The target is a sigma factor from Eubacteriales, or possibly one domain of it. The site is a mostly helical surface that combines aromatic and aliphatic side chains with a cluster of acidic ones.

Target sequence: MGYSQSALVEGIKNKDVLAYEYMINKYTKTIYCLAYNILCQSLNREDIEECVSDVFLDAWVKINDFDQEKGNFRTWLLILTKCKALIYKRKKVLQMLLLSKD

The binder is a 123-residue nanobody that starts as: QVQLVESGGGLVQAGGSLRLSCAASGATSGIRIMTWFRQAPGKEREFVAAVGRYGSITTYLPSVKGRFTISRDNAKNTVYLQMSSLKPEDTAVYYCGGYAFNGSVFDGVKTYWGQGTQVTVSS

Computed backbone of the complex, before any changes:
């Protein structure tokens, strides 16, 4: 049916395709909701979905930074989501400022 | 549907180079992450590399980092794996993969796999 947190984290560390697919299916709604709350007045749905995709790729890149003895994986993903969404928001604000000066 | 077709495999001597290609066709605009995996006989499928849609985020199997480069050309719907300094332990069937949201983010993930291309590195 699913993964325990420890099995999921180990699968992602080992770059297991099924673990990665499980993570995306389990957490996409949660990640999207946070990203949407940060970005909805700045970016369209397609760009917000791209941000969500980048969060999952970041998780894959950075999984060895996660300490499951001291933290909750869902919370760690939300931290990555907030960071990535704020980067997307800053890029959009800069683009709009540059276009307004032209 | 999306169809992935790998090419560029072959026989090469240790220290040599190959460039693998993975051409995507069909409804390809939804593919967010492209990957390469490999599988040697009698072994489990092993991750090699991944790249996000716009190419700025990449990750690699540690043993190939610095030797392999993944890149993506969205105009051609093609992902590449440039392999250099090849070793006999790189011998495997290399598979291209893709991940997309199944319509909307709320409908889950759709994954796609190619048929594989053989890479053989002789000593």
């Amino acid at each position: 049916m699913g993964y325990s947190q420890s099995a999921l984290v180990e699968g992602i560390k080992n770059k297991d395709v099924l673990a990665y697919e499980y993570m995306i299916n389990k957490y996409t709604k949660t990640i999207y909701c946070l990203a949407y709350n940060i970005l909805c007045q700045s970016l369209n749905r397609e760009d917000i979905e791209e941000c969500v995709s980048d969060v999952f790729l970041d998780a894959w890149v950075k999984i060895n930074d996660f300490d499951q003895e001291k933290g909750n994986f869902r919370t760690w993903l939300l931290i990555l989501t907030k960071c990535k969404a704020l980067i997307y928001k800053r890029k959009k604000v800069l683009q709009m400022l540059l276009l307004s000066k032209d | 549907q999306v169809q992935l077709v790998e090419s560029g495999g072959g026989l090469v001597q240790a220290g040599g180079s190959l460039r693998l290609s993975c051409a995507a066709s069909g409804a390809t605009s939804g593919i967010r992450i492209m990957t390469w995996f490999r599988q040697a006989p009698g072994k489990e499928r092993e991750f090699v590399a991944a790249v996000g849609r716009y190419g700025s985020i990449t990750t690699y199997l540690p043993s190939v980092k610095g030797r392999f480069t993944i890149s993506r050309d969205n105009a051609k719907n093609t992902v590449y794996l440039q392999m250099s300094s090849l070793k006999p332990e790189d011998t495997a069937v290399y598979y291209c993969g893709g991940y997309a949201f199944n319509g909307s983010v709320f409908d889950g993930v759709k994954t796609y796999w190619g048929q594989g291309t053989q890479v053989t590195v002789s000593s």

All structures and binding effects described here are computed, and however reasonable they look, none has been measured. Residues are numbered sequentially along each chain, not by an antibody scheme. Each mutant is compared with the parent sequence, meaning the best design up to that point.

With Arg53Gln/Phe106Tyr, computed binding goes down. Arg53 in CDR2 forms salt bridges with target Glu46 and Glu50, whereas neutral glutamine only grazes Glu50. In CDR3, Tyr106 keeps the phenylalanine's contact with target Lys29 but loses Tyr32. Either loss could be responsible.

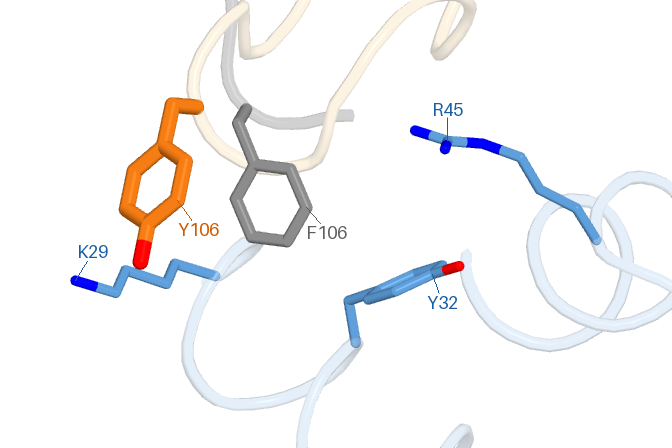
Phe106Tyr is shown with the old side chain in gray, the new one in orange, and target Lys29, Tyr32 and Arg45 in blue. Here and below, any dashes link polar atoms that lie close in one sampled model; the text counts only contacts that most of the models share.

Ile33Pro/Thr111Leu also sends computed binding down. Ile33 in CDR1 rests against target Leu57, while proline finds no lasting partner. Leu111 in CDR3 reaches target Tyr20, Glu21 and Ile24, but lacks threonine's hydrogen bond to Glu21. The whole pose shifts, which makes the swaps harder still to separate.

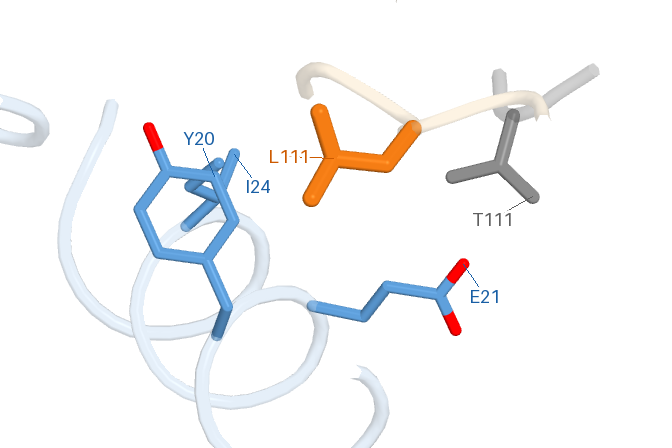
Thr111Leu is shown with target Tyr20, Glu21 and Ile24.

For Tyr99Phe/Phe101Trp, both in CDR3, computed binding goes up, and this mutant becomes the parent sequence. Tyr99 lies against target Tyr20 and Glu21; without the hydroxyl, the ring meets Val17, Tyr20 and Trp60. The larger ring at binder position 101 exchanges target Glu49 and Val52 for Ile24, Ser53 and Phe56. Both side chains gain more hydrophobic neighbours, so better burial of nonpolar surface is a likely reason, though neither swap is tested alone.

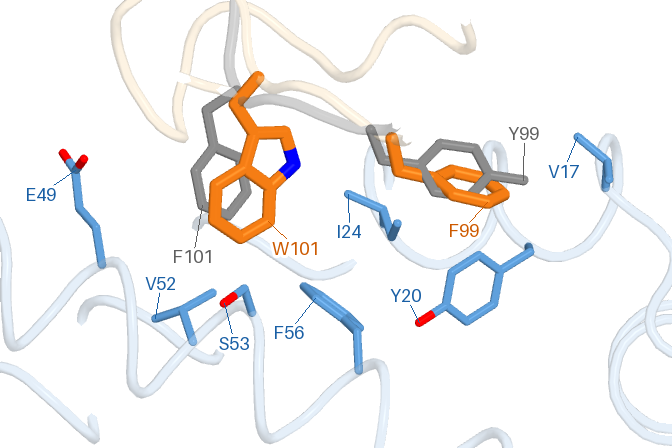
Tyr99Phe/Phe101Trp is shown with target Val17, Tyr20, Ile24, Ser53 and Phe56.

Phe106Gly/Val109Ala takes computed binding down. Glycine removes the ring that covers target Lys29 and Tyr32. Ala109 retains the backbone hydrogen bond to target Asn25 and the contact with Ile24, but no longer reaches Glu21. Trimming these CDR3 side chains probably leaves too much surface uncovered.

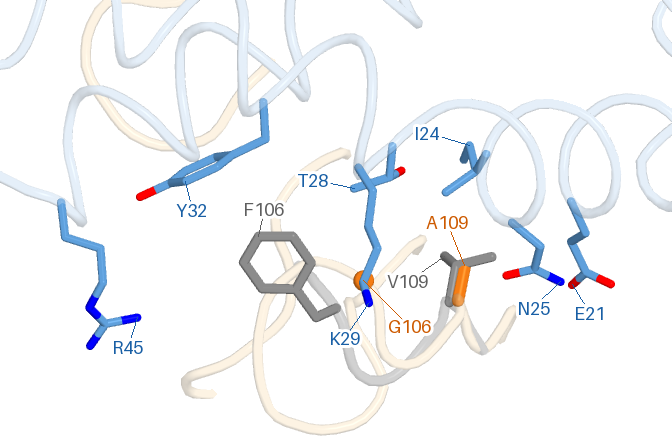
Phe106Gly/Val109Ala appears beside target Glu21, Ile24, Asn25, Lys29 and Tyr32.

Ile57Val leaves computed binding about level and is not carried forward. The shorter CDR2 side chain still meets target Leu57 but loses Asp54, suggesting that the latter contact contributes little.

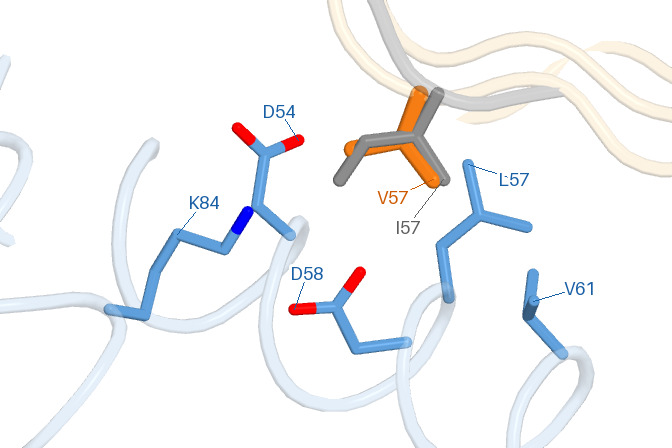
Ile57Val is shown near target Asp54, Leu57 and Val61.

In the Arg32Lys/Phe99His mutant, computed binding goes down sharply. Arg32 in CDR1 pairs with target Glu46, Glu49 and Glu50, whereas lysine here touches only Ser53. The more polar His99 has no stable hold on the patch formed by target Val17, Tyr20 and Trp60. Disrupting a charged and a hydrophobic region together may explain the size of the drop.

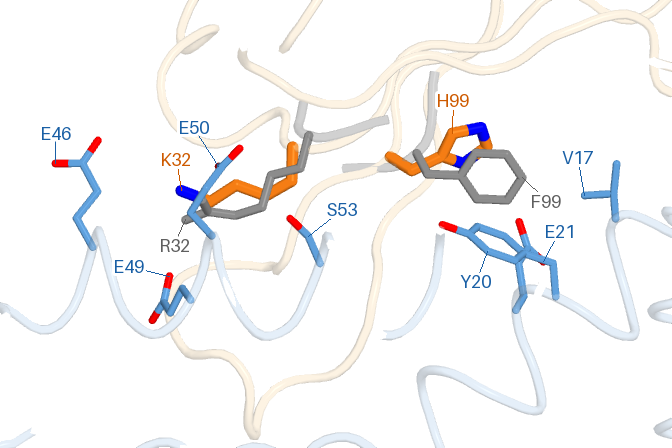
Arg32Lys/Phe99His is drawn with target Val17, Tyr20, Glu46, Glu49 and Glu50.

Thr59Ser/Val105Ile makes little difference to computed binding, so the parent sequence stays. In CDR2, serine only brushes target Val61, on which threonine rests. In CDR3, isoleucine meets target Thr28, Tyr32 and Glu49 just as valine does. Some binder contacts with target Trp60 disappear without an evident net cost.

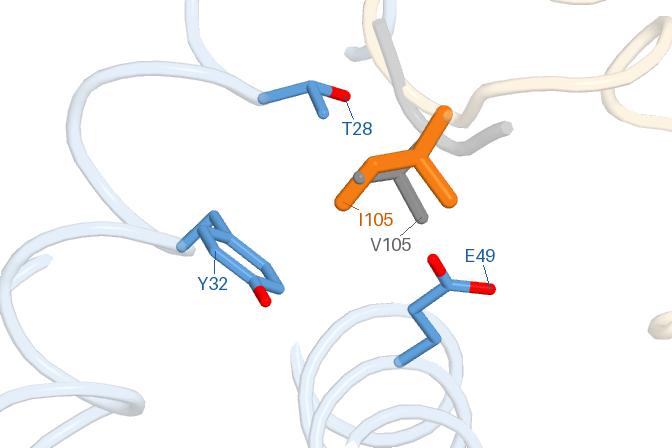
Val105Ile is shown with target Thr28, Tyr32 and Glu49.

The single swap Ile33Gln brings computed binding down. In this parent sequence, Ile33 lies against target Tyr20 and Leu57. Glutamine adds a hydrogen bond to Tyr20 but lets go of Leu57. The new bond apparently fails to repay the lost hydrophobic contact and the cost of stripping water from an amide.

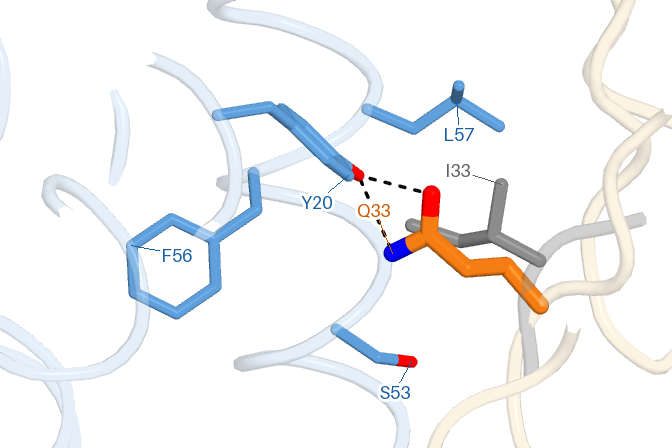
Ile33Gln appears with target Tyr20, Ser53, Phe56 and Leu57.

With Gly108Asp, computed binding goes up, and the swap joins the parent sequence. This CDR3 glycine scarcely reaches target Asn25, whereas aspartate settles against it. A small polar side chain plausibly suits that amide neighbour, although no new hydrogen bond or salt bridge appears.

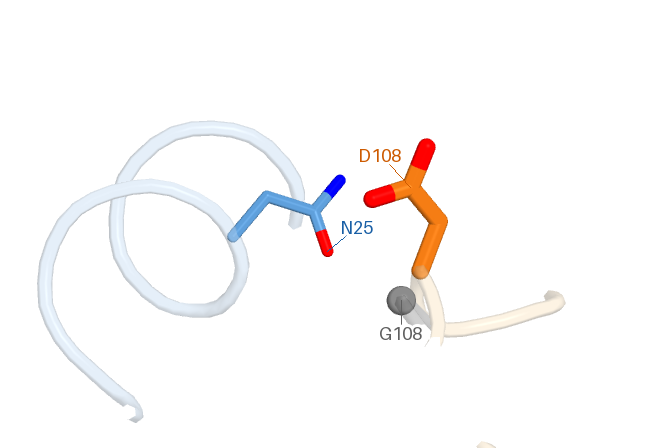
Gly108Asp is shown beside target Asn25.

Asn102Ser moves computed binding down. Neither residue at this CDR3 position stays in touch with the target, and the contacts do not explain the result.

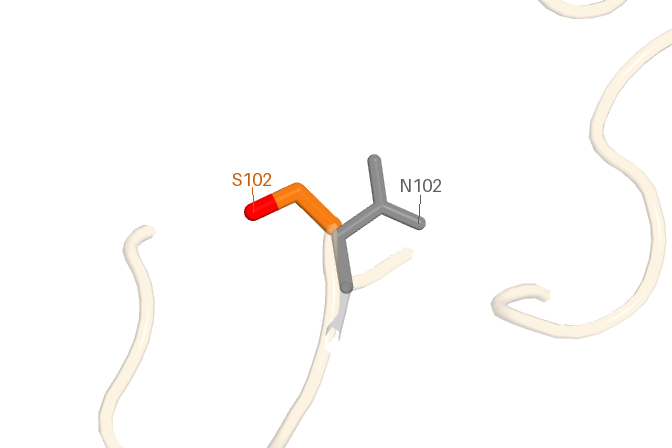
Asn102Ser is shown with no target residue near enough to draw.

When Arg32Lys is made alone, computed binding goes down. Lysine keeps a salt bridge to target Glu50 and the contact with Ser53, but loses Glu46 and Glu49. Positive charge alone seems insufficient: arginine's broad guanidinium group can span neighbouring carboxylates more readily than lysine's amine.

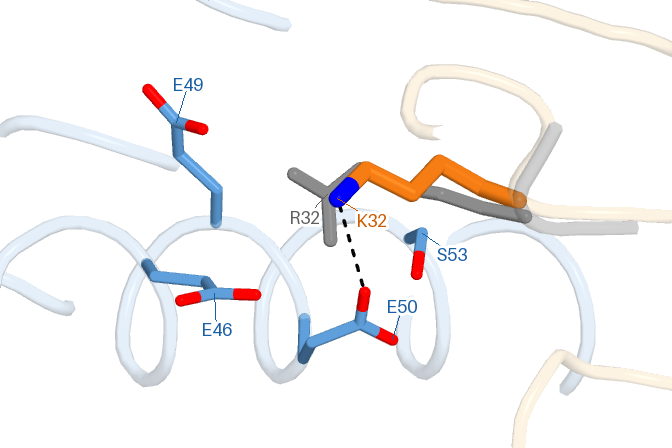
Arg32Lys is drawn with target Glu46, Glu49, Glu50 and Ser53.

Arg32Glu/Gly52Ser drives computed binding far down. Glu32 hydrogen-bonds to target Ser53, but the arginine's salt bridges vanish, and binder Arg53 also parts from target Glu50. Ser52 in CDR2 only skims target Asp54 and Leu57. Repulsion between Glu32 and the acidic cluster is a likely cause, though the serine may contribute.

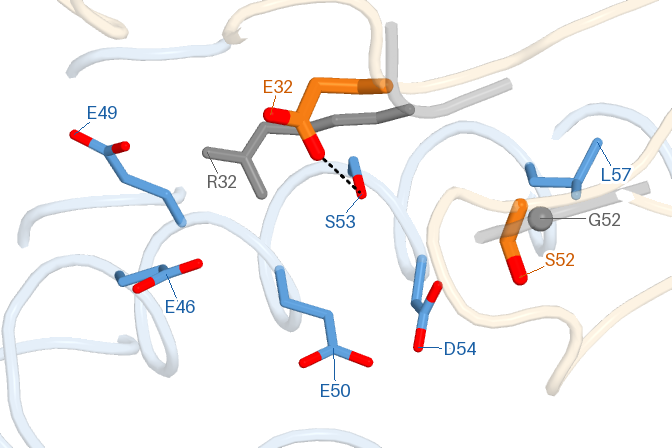
Arg32Glu/Gly52Ser is shown with target Glu46, Glu49, Glu50, Ser53, Asp54 and Leu57.

For Tyr54Arg/Val109Asp, computed binding again goes down steeply. Arg54 in CDR2 trades contact with target Glu50 for a salt bridge to Asp47. Asp109 loses valine's close fit against target Glu21 and Ile24, along with the backbone hydrogen bond to Asn25. A carboxylate is probably ill suited to nonpolar and acidic neighbours, but its effect is not isolated.

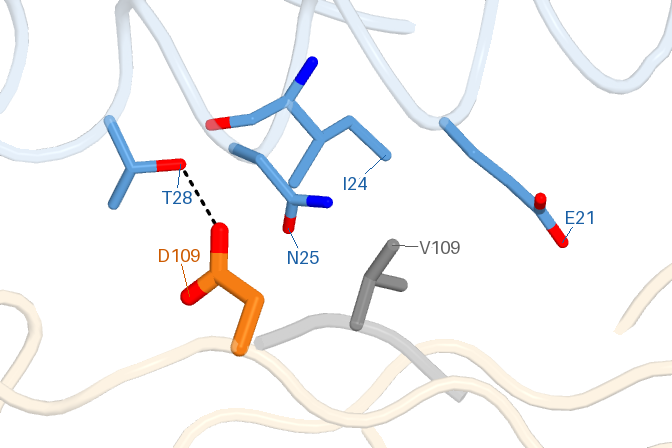
Val109Asp appears with target Glu21, Ile24, Asn25 and Thr28.

With Arg32Phe, computed binding goes down. The ring touches target Ile24 and Ser53 but cannot pair with the glutamates. As with lysine and glutamate at this position, the lost arginine salt bridges seem to outweigh whatever replaces them.

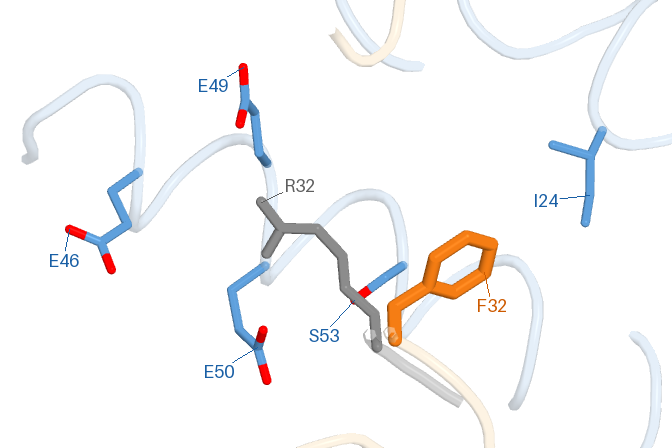
Arg32Phe is shown with target Ile24, Glu46, Glu49, Glu50 and Ser53.

Tyr54Ser/Gly103Pro sends computed binding up, and both swaps enter the parent sequence. Serine gives up most of tyrosine's contact with target Glu50, while Pro103 in CDR3 sits against Glu49 and Val52, where glycine has no stable partner. Binder Trp101 gains a hydrogen bond to target Thr28, although binder Arg32 loses its bridge to target Glu46. Proline may both fill space and stiffen the loop, but the gain belongs to the pair.

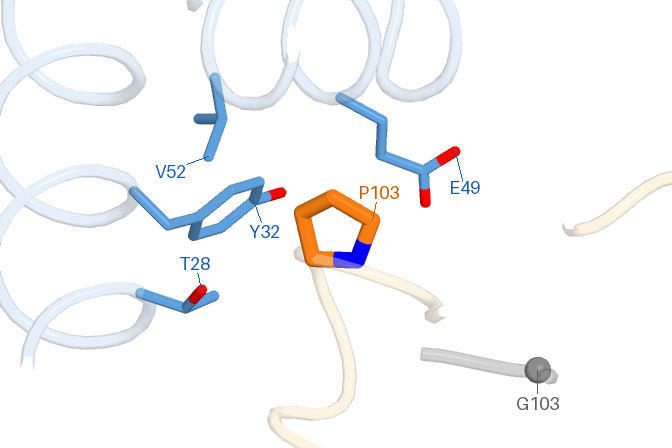
Gly103Pro is shown with target Thr28, Tyr32, Glu49 and Val52, the old binder overlaid on the new pose.

After Ala50Met/Val109Leu, computed binding is essentially unchanged, and neither swap is kept. Met50 in CDR2 adds target Tyr20 and Leu57 to alanine's contact with Trp60, and Leu109 reproduces valine's contacts. Binder Thr35 and Phe99 lose touch with target Trp60, so the extra bulk may merely redistribute the packing.

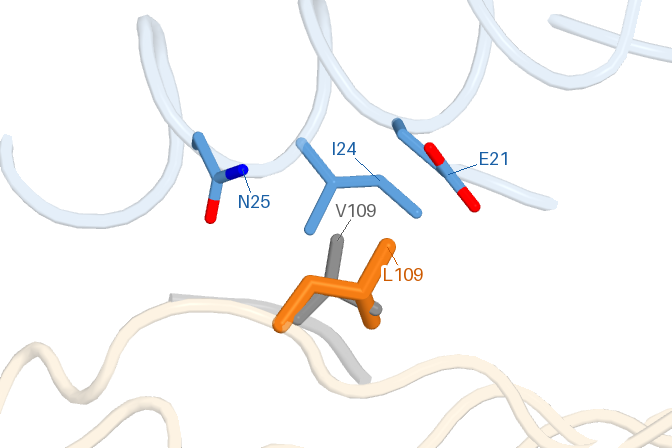
Val109Leu is drawn with target Glu21, Ile24 and Asn25.

The best design overall carries Tyr54Ser/Tyr99Phe/Phe101Trp/Gly103Pro/Gly108Asp. Its computed binding is far above that of the starting nanobody, and its interface is predicted with confidence.

Final sequence: QVQLVESGGGLVQAGGSLRLSCAASGATSGIRIMTWFRQAPGKEREFVAAVGRSGSITTYLPSVKGRFTISRDNAKNTVYLQMSSLKPEDTAVYYCGGFAWNPSVFDDVKTYWGQGTQVTVSS

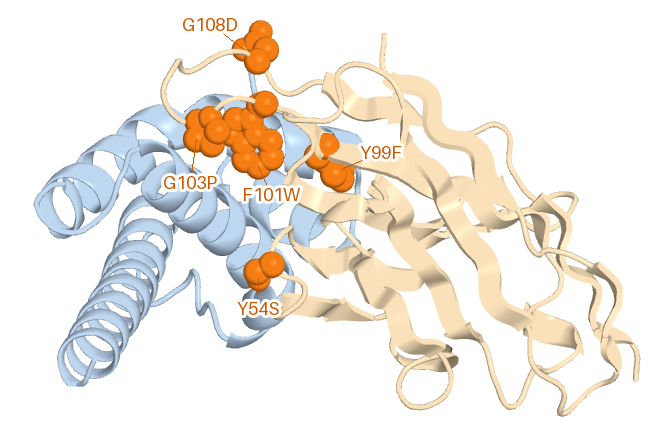
The final complex shows the target in pale blue and the binder in pale orange, with side chains that differ from the start as orange spheres.

Against this target, the predictions favor a hydrophobic centre with polar contacts around it. Binder Phe99 covers target Val17, Tyr20 and Trp60, binder Trp101 meets target Ile24 and Phe56, and nonpolar Ile33 lies on target Tyr20 and Leu57. Framework Phe37, Phe47 and Trp113, never varied, extend this surface. Toward the target's glutamate cluster, arginine is preferred at binder position 32 and possibly at 53.

Elsewhere in the binder, the predictions favor Pro103 together with Ser54, phenylalanine at 106, aspartate at 108, and valine or leucine at 109, where the backbone bonds to target Asn25. Conservative swaps at binder positions 57, 59 and 105 appear tolerated. The changes to avoid are replacing Arg32, making position 33 polar and, for unclear reasons, Asn102Ser. Paired swaps also count against glutamate at 32, proline at 33, histidine at 99, glycine at 106 and aspartate at 109.